# Editing a minibinder against a Levilactobacillus OB-fold protein

Target, an OB-fold protein from Levilactobacillus, or possibly one domain of it: MSLDDFIGNPERYEGKNIKTSGTVSYIQRESDNNTMDYVVLNNSDDSAATVTEIEVEDMHDNHITEGDNITVEGGGLTQTVKLHGKTLKSDIIVDSVIVN

Starting minibinder, 65 residues: MEKRKLSPSERRWVRRMRRRLLYFARAAGIPPGGELSPDQARAIFSSNGFSASTIEVFLEMRASQ

Here is the predicted structure of the unmutated complex.
């Protein structure tokens, strides 16, 4: 599915399996008792973005860094998250990730 | 009627939402002593920016297990 469809309509995909792609624009490493990193994915023209949450193990194993184009599959949700001066309103809890 | 069976992806989503709930509860000083009540989950998730619709979907799916 398209990233734009998800970002524009996140309430349609709550708890539903989503497979989509985007460009990594920001990574916030979670500390302490969290095993997921926050990864911001931009659409193709950088006009919109969503948060994703990717296991630290998957981040390491796939060498995910800013600028990568990745495909994620996981469950959608609606959450307001402020990251690095941006306010984002959707999230995907990622089950699997591929660097394209 | 509520869903009685969750798909594999729904079960994973609920499990990960439970982990998120416990993480936020611990950050708020609430020790885990078992499953948090629906009212506790609503308070914790809403304080962390989750929408009411996401919270209710989670509670419905959790109750179906």
């Amino acid at each position: 599915m398209s990233l734009d469809d998800f970002i524009g309509n996140p309430e349609r995909y709550e708890g539903k399996n989503i497979k989509t792609s985007g460009t990594v624009s920001y990574i916030q490493r979670e500390s302490d008792n969290n095993t997921m990193d926050y990864v911001v994915l931009n659409n193709s023209d950088d006009s919109a973005a969503t948060v994703t949450e990717i296991e630290v193990e998957d981040m390491h194993d796939n060498h995910i860094t800013e600028g990568d184009n990745i495909t994620v599959e996981g469950g959608g949700l609606t959450q307001t998250v402020k990251l690095h001066g941006k306010t984002l309103k959707s999230d995907i809890i990622v089950d699997s990730v591929i660097v394209n | 009627m509520e869903k009685r069976k969750l798909s594999p992806s729904e079960r994973r989503w609920v499990r990960r939402m439970r982990r998120r709930l416990l993480y936020f509860a611990r950050a708020a000083g609430i020790p885990p002593g078992g499953e948090l009540s629906p009212d506790q989950a609503r308070a914790i998730f809403s304080s962390n920016g989750f929408s009411a619709s996401t919270i209710e979907v989670f509670l419905e799916m959790r109750a179906s297990q």

The site spans several target strands and adjoining loops. The binder's first helix lies against the target's Gly15, Gly75 and Ile93 and faces its acidic Glu53, Glu55 and Asp95. A binder loop follows the target backbone from Thr78 to Thr80, and the third helix meets the target's Glu14.

Every structure and outcome here comes from computational prediction, and no binding has been measured. Each round edits the current lead, the best design so far, which changes only when edits are carried forward.

## 1. Binder position 54

Does threonine 54 to asparagine leave the target bound more firmly in the model than the starting design does?

Prediction: No, far less firmly. In the third helix, Thr54 hydrogen-bonds to the target's Glu14 and Thr78 backbone. With asparagine, no reliable bound arrangement emerges. Both residues are polar, so threonine's shape and hydroxyl placement probably matter.

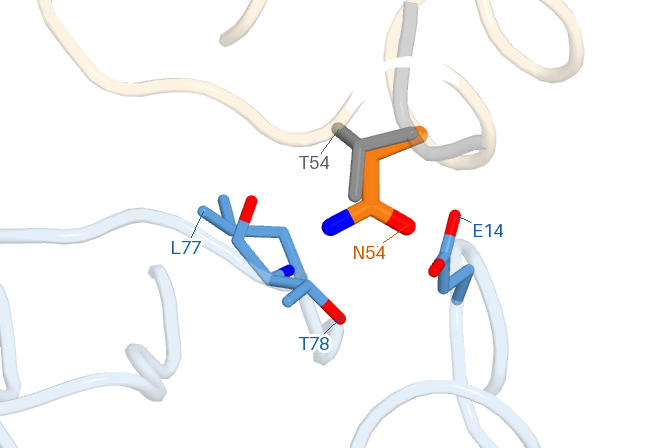
Threonine 54 to asparagine, overlaid on the earlier pose, with the old side chain gray, the new one orange, and target Glu14, Leu77 and Thr78 blue. Throughout, dashed lines are the polar contacts of just the one model drawn; the discussion ignores those that don't recur across predictions.

## 2. Binder positions 12, 16 and 50

Are arginine 12 to histidine, arginine 16 to leucine and phenylalanine 50 to serine a predicted upgrade over the current lead?

Prediction: No, a downgrade. In the first helix, His12 and Leu16 still touch the target but give up the arginines' salt bridges to its Asp95, and Leu16 also loses the bonds to its Glu55 and Val94 backbone. Loop residue Phe50 rested against the target's Leu77 and Gln79, whereas serine only grazes the surface. Any of these losses could contribute.

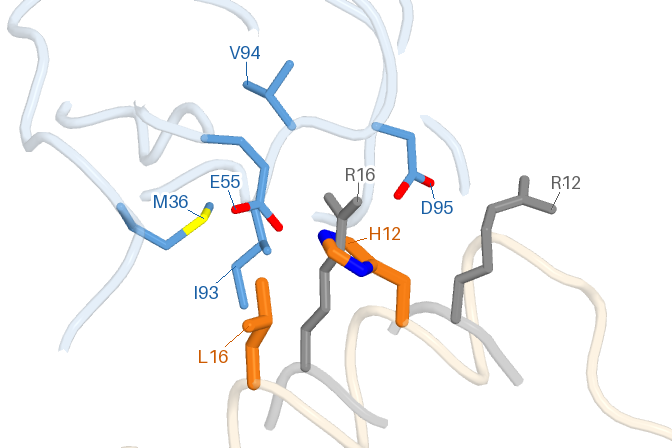
Arginine 12 to histidine and arginine 16 to leucine, near target Glu55, Ile93, Val94 and Asp95.

## 3. Binder position 16

What does arginine 16 to lysine do to modelled binding?

Prediction: It becomes much stronger, and the edit is carried forward. Lysine keeps arginine's contact with the target's Ile93, hydrogen bond to its Val94 backbone and salt bridge to its Asp95, though here it lacks the bridge to Glu55. The binder's Ser51 and Thr54 also gain contacts with the target's Glu14. A slimmer positive side chain may let the whole binder settle better.

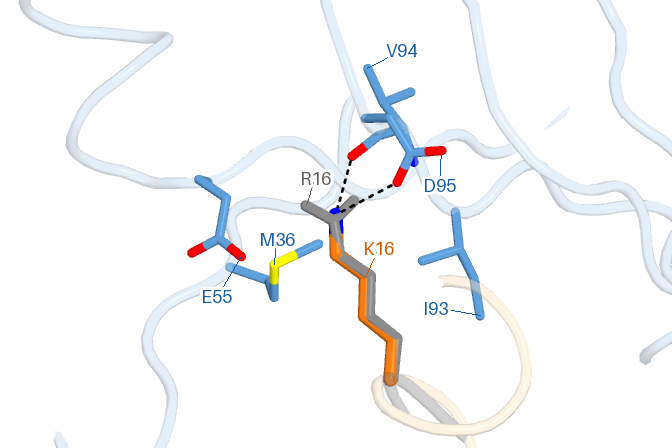
Arginine 16 to lysine, near target Glu55, Ile93, Val94 and Asp95.

## 4. Binder position 9

Is serine 9 to asparagine positive, negative or null for predicted affinity?

Prediction: Negative, most likely. Early in the first helix, Ser9 sits against the target's Asn17. Asparagine forms a hydrogen bond there instead, and the binder's Trp13 gains contact with the target's Ile93. These apparent gains leave the decline unexplained.

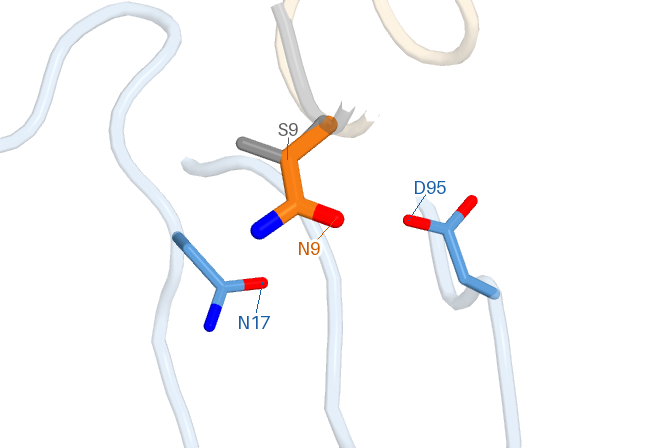
Serine 9 to asparagine, beside target Asn17 and Asp95.

## 5. Binder positions 20, 50 and 54

With arginine 20 to methionine, phenylalanine 50 to histidine and threonine 54 to isoleucine, is the target expected to be held more firmly?

Prediction: No, far less firmly. The model cannot place this binder with confidence. Methionine cannot reproduce the first-helix salt bridge from Arg20 to the target's Glu53, histidine is more polar than the ring lying on its Leu77, and isoleucine lacks Thr54's hydroxyl. Their separate effects are unknown.

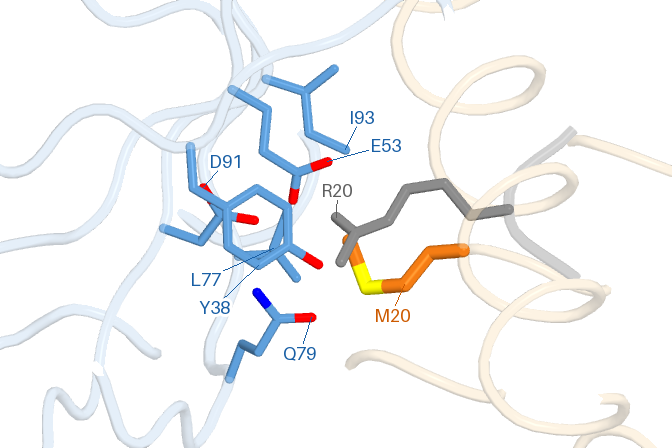
Arginine 20 to methionine, near target Tyr38, Glu53 and Ile93.

## 6. Binder positions 20, 51 and 53

Do arginine 20 to phenylalanine, serine 51 to threonine and serine 53 to tyrosine add up to a computed upgrade?

Prediction: No, a large downgrade, with no dependable pose. The charge facing the target's Glu53 is removed. Both serines hydrogen-bonded to the target's Glu14, and Ser51 also to its Thr78 backbone, so larger residues may crowd this junction of loop and third helix.

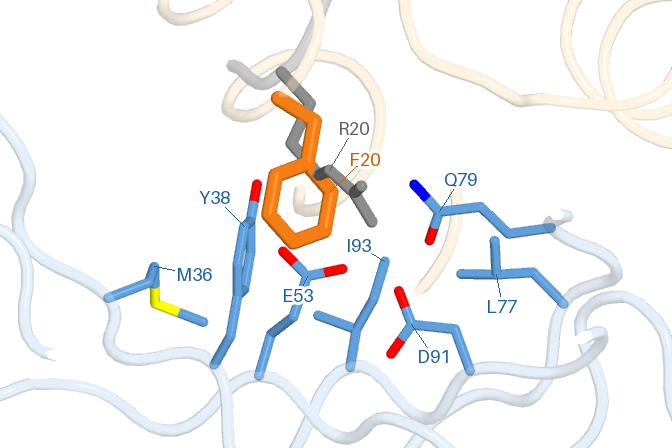
Arginine 20 to phenylalanine, near target Tyr38, Glu53 and Leu77.

## 7. Binder positions 9, 12 and 50

How is binding expected to respond to serine 9 to alanine, arginine 12 to glutamine and phenylalanine 50 to histidine?

Prediction: It becomes much weaker, and the binder's placement is uncertain. Alanine trims the residue touching the target's Asn17, and neutral glutamine cannot form a salt bridge with its Asp95. His50 appears again, as in round 5, which casts suspicion on it without isolating it.

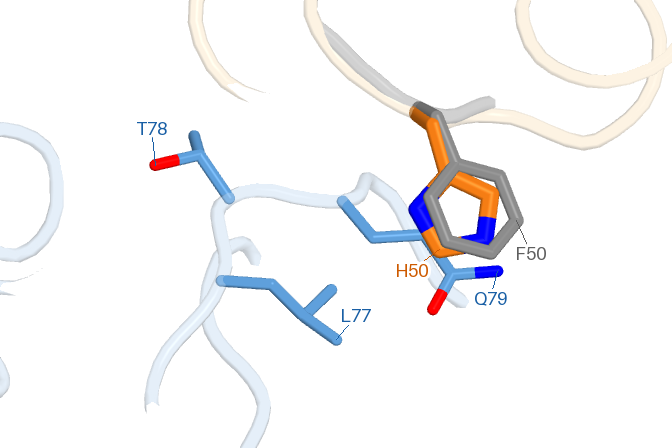
Phenylalanine 50 to histidine, overlaid on the earlier pose beside target Leu77, Thr78 and Gln79.

## 8. Binder position 13

How would you rate tryptophan 13 to tyrosine for modelled affinity: positive, negative or null?

Prediction: Strongly negative, most likely. From the first helix, Trp13 covers the target's Gly15 and Gly75 and hydrogen-bonds to its Gly76 backbone. The tyrosine variant yields no trustworthy complex. Glycines leave backbone exposed, which probably suits tryptophan's broad ring and its NH donor better than a smaller ring.

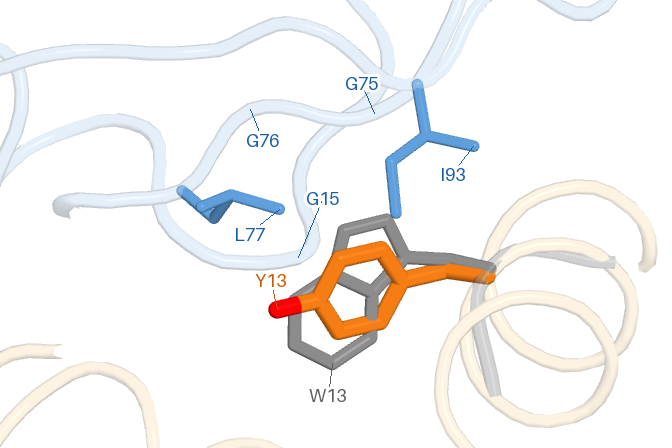
Tryptophan 13 to tyrosine, overlaid on the earlier pose beside target Gly15, Gly75 and Gly76.

## 9. Binder positions 18, 27 and 65

Do arginine 18 to lysine, alanine 27 to lysine and glutamine 65 to glutamate give a firmer predicted hold than the current lead has?

Prediction: Yes, firmer, and all three are carried forward. Late in the first helix, Lys27 reaches the target's Asp32 with a salt bridge that alanine could not make. Positions 18 and 65 make no lasting target contact before or after. The bridge is a plausible cause, but it is not tested alone.

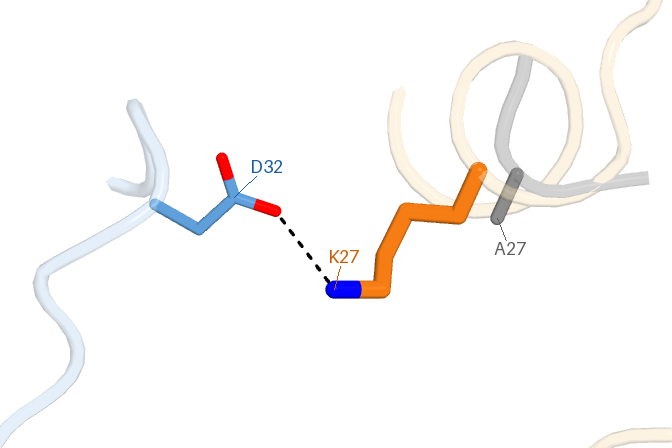
Alanine 27 to lysine, beside target Asp32.

## 10. Binder position 26

Is arginine 26 to leucine an upgrade for computed binding?

Prediction: No, a downgrade. First-helix Arg26 only brushes the target's Asp32 and Asn33, and leucine loses even that. Farther away, the binder's Ser51 loses side-chain hydrogen bonds to the target's Glu14 and Thr78, and Thr54 no longer presses against Glu14. Positive charge near the acidic loop may help seat the binder.

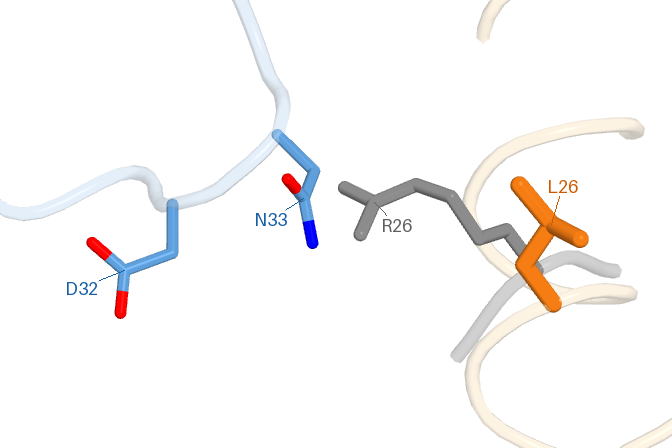
Arginine 26 to leucine, near target Asp32 and Asn33.

## 11. Binder positions 12, 26 and 57

What follows for predicted binding from arginine 12 to leucine, arginine 26 to leucine and valine 57 to isoleucine?

Prediction: It becomes weaker. Leu12 touches the target's Asp95 but cannot pair with its charge. In the third helix, Ile57 lies against the target's Glu14 as valine did, while the binder's Thr54 loses its packing there. Leu26 is unfavorable alone, so the other edits need not be responsible.

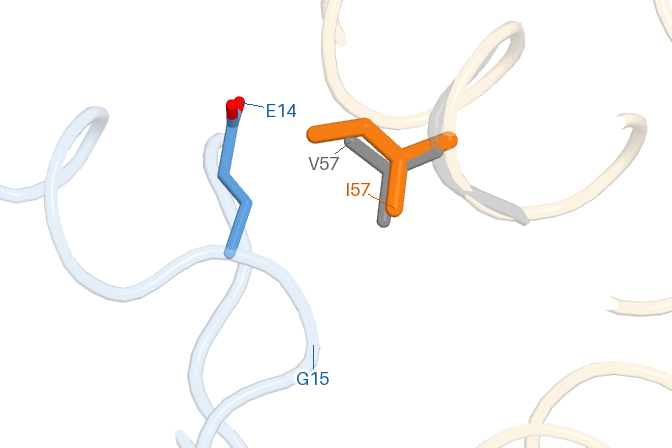
Valine 57 to isoleucine, beside target Glu14 and Gly15.

## 12. Binder positions 12, 51 and 61

Are arginine 12 to tyrosine, serine 51 to glutamine and methionine 61 to lysine positive, negative or null for expected affinity?

Prediction: Strongly negative, most likely. Tyr12 trades the salt bridge to the target's Asp95 for packing and a hydrogen bond to its Glu55. Gln51 keeps the backbone pairing with the target's Thr78 but loses serine's side-chain bonds there and to Glu14. Third-helix Lys61 still touches the target's Gly15. The binder's Lys16 also lets go of the target's Val94 and Asp95, suggesting a wider disturbance.

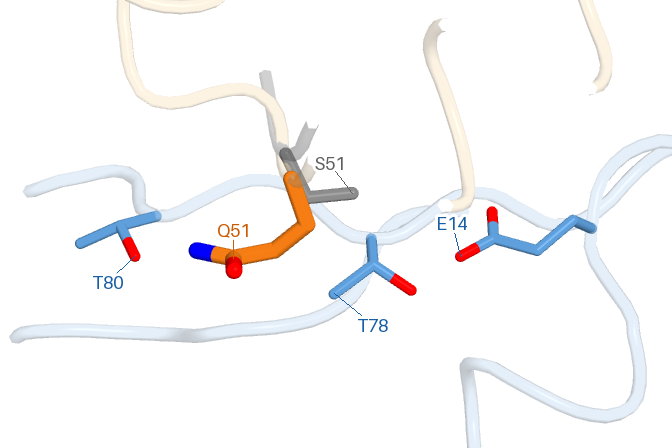
Serine 51 to glutamine, near target Glu14, Thr78 and Thr80.

## 13. Binder positions 10, 20 and 26

Is the target bound more firmly in the model after glutamate 10 to glycine, arginine 20 to tryptophan and arginine 26 to glutamine?

Prediction: No, far less firmly. The binder adopts a different pose. Arg20 bonded to the target's Tyr38 and Glu53, whereas Trp20 lies on its Gly15, Gly75, Leu77 and Ile93, perhaps competing for the binder's Trp13 site. Positions 10 and 26 lose their faint contacts, and glycine may also loosen the first helix.

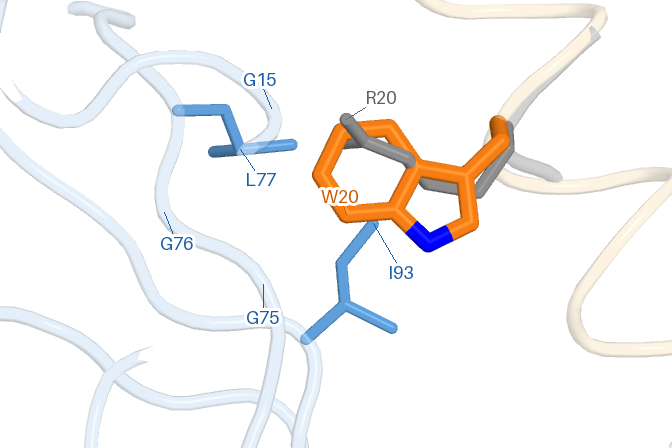
Arginine 20 to tryptophan, with the old binder overlaid on the new pose, near target Gly15, Gly75, Leu77 and Ile93.

## 14. Binder positions 19, 27 and 65

Do arginine 19 to lysine, lysine 27 to alanine and glutamate 65 to glutamine make a predicted upgrade?

Prediction: No, a downgrade. First-helix Arg19 forms a salt bridge with the target's Glu55, which the shorter lysine does not sustain. Ala27 gives up the bridge to the target's Asp32, and position 65 still has no stable contact. Either lost bridge could matter.

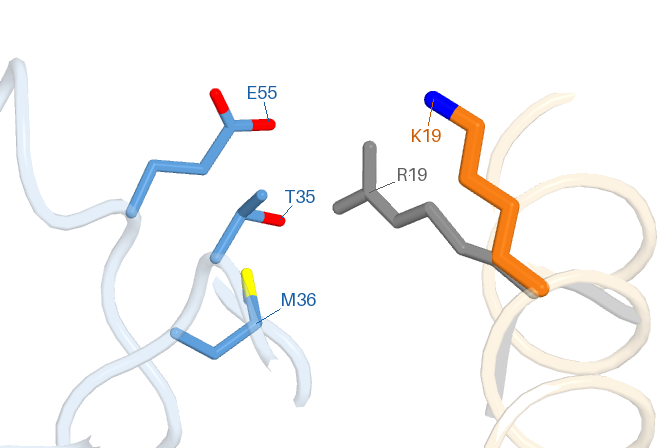
Arginine 19 to lysine, near target Thr35, Met36 and Glu55.

## 15. Binder positions 23, 49 and 53

What effect do tyrosine 23 to isoleucine, glycine 49 to isoleucine and serine 53 to asparagine have on computed binding?

Prediction: It becomes much weaker, with no convincing pose. First-helix Tyr23 only skimmed the target's Glu30 and Asp32, while Ser53 bonded to its Glu14. Loop residue Gly49 paired backbone to backbone with the target's Thr80, possibly in a shape that branched isoleucine resists. No single culprit can be picked out.

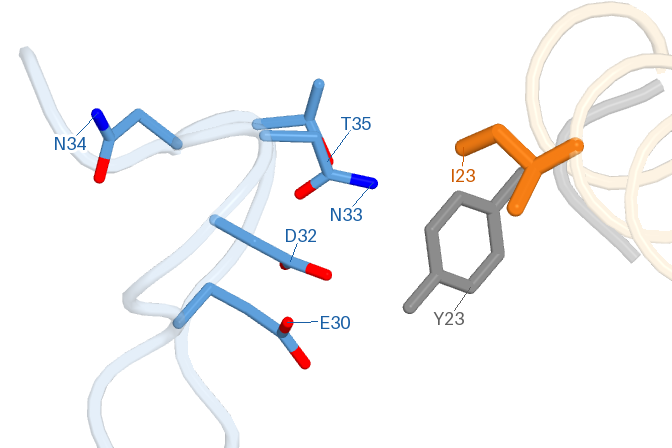
Tyrosine 23 to isoleucine, near target Glu30, Asp32 and Asn33.

## 16. Binder positions 22, 31 and 47

Would you rate leucine 22 to alanine, proline 31 to lysine and serine 47 to alanine as positive, negative or null for predicted affinity?

Prediction: Positive, most likely, and all three are carried forward. They sit in the first helix, a loop and the second helix, without lasting target contacts before or after. The binder's Lys16 even loses a bridge to the target's Glu55 that it had regained. The contacts do not explain the gain, which might come from the binder's own fold.

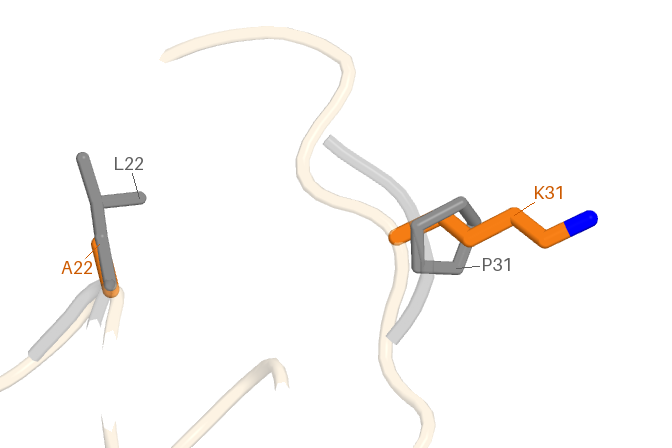
Leucine 22 to alanine and proline 31 to lysine, with no target residue near enough to draw.

## 17. Binder positions 10, 23 and 24

Do glutamate 10 to lysine, tyrosine 23 to phenylalanine and phenylalanine 24 to leucine tighten the modelled hold on the target?

Prediction: No, they loosen it. In the current lead, Tyr23 lies against the target's Glu30, Asp32 and Asn33 and hydrogen-bonds to its Ser31 backbone. Phenylalanine keeps only the Asn33 contact, suggesting that the hydroxyl helps. However, first-helix neighbor Leu24 also loses a light touch on the target's Gln79, and Lys10 reverses a charge while still grazing its Gly15.

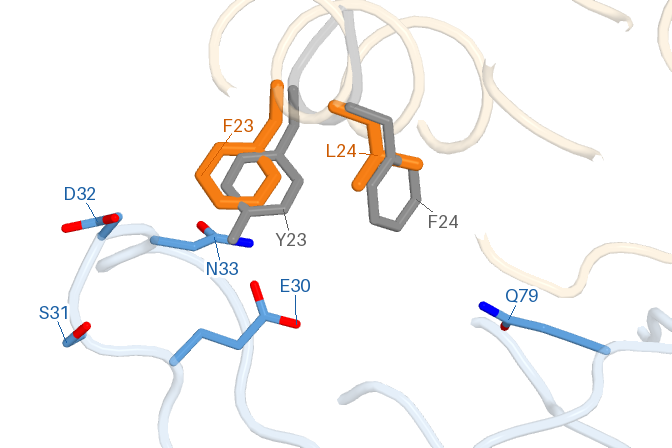
Tyrosine 23 to phenylalanine and phenylalanine 24 to leucine, near target Glu30, Ser31, Asp32, Asn33 and Gln79.

## 18. Binder positions 20, 24 and 57

Are arginine 20 to glutamate, phenylalanine 24 to leucine and valine 57 to methionine an expected upgrade?

Prediction: No, a large downgrade. Arg20 now forms salt bridges with the target's Glu30 and Glu53. Glutamate keeps the hydrogen bond to the target's Tyr38 but brings negative charge close to Glu53, a likely source of repulsion. Leu24 again loses the target's Gln79, and Met57 scarcely reaches its Glu14, so these may contribute too.

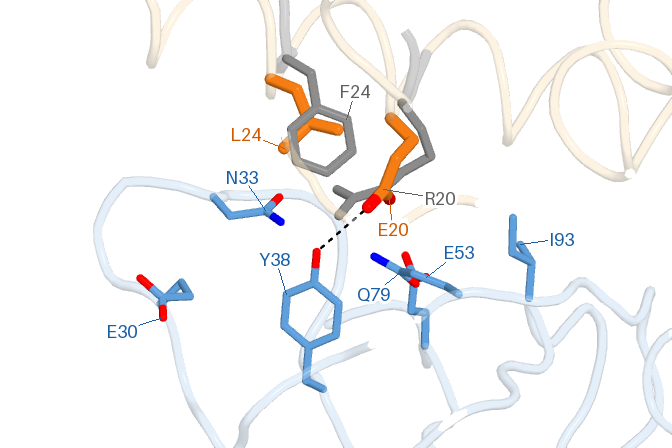
Arginine 20 to glutamate and phenylalanine 24 to leucine, near target Glu30, Tyr38, Glu53 and Gln79.

## What this target wants from a binder

The best design comes from round 16 and also carries the edits of rounds 3 and 9. It has a confidently modelled interface and is predicted to bind far better than the start.

Final sequence: MEKRKLSPSERRWVRKMKRRLAYFARKAGIKPGGELSPDQARAIFSANGFSASTIEVFLEMRASE

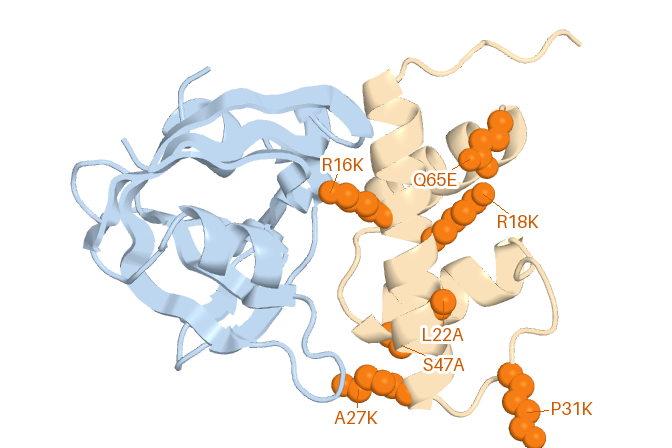
The final complex, with the target pale blue, the binder pale orange and side chains changed from the start as orange spheres.

Along the binder's first helix, the predictions favor positive charge facing the target's acids: Arg12 and Lys16 at Asp95, and Arg20 at Glu30 and Glu53. Lysine is preferred to arginine at 16. The binder's Arg19, Arg26 and Lys27 also seem worth keeping, although none makes a steady contact in the final model.

They favor tryptophan at binder position 13 over the target's glycine patch, serine over asparagine at 9, and probably Tyr23 against the Glu30 loop and Phe50 against Leu77. The binder's Gly49 and Ser51 pair with the target backbone, while its small hydroxyl-bearing Ser51, Ser53 and Thr54 gather around the target's Glu14.

The predictions discourage removing or reversing the first helix's positive charges, shrinking Trp13, and enlarging binder residues from 49 to 54 that contact the target. Evidence is firmest at positions 9, 13, 16, 26 and 54, each edited alone; the rest depends on combined edits.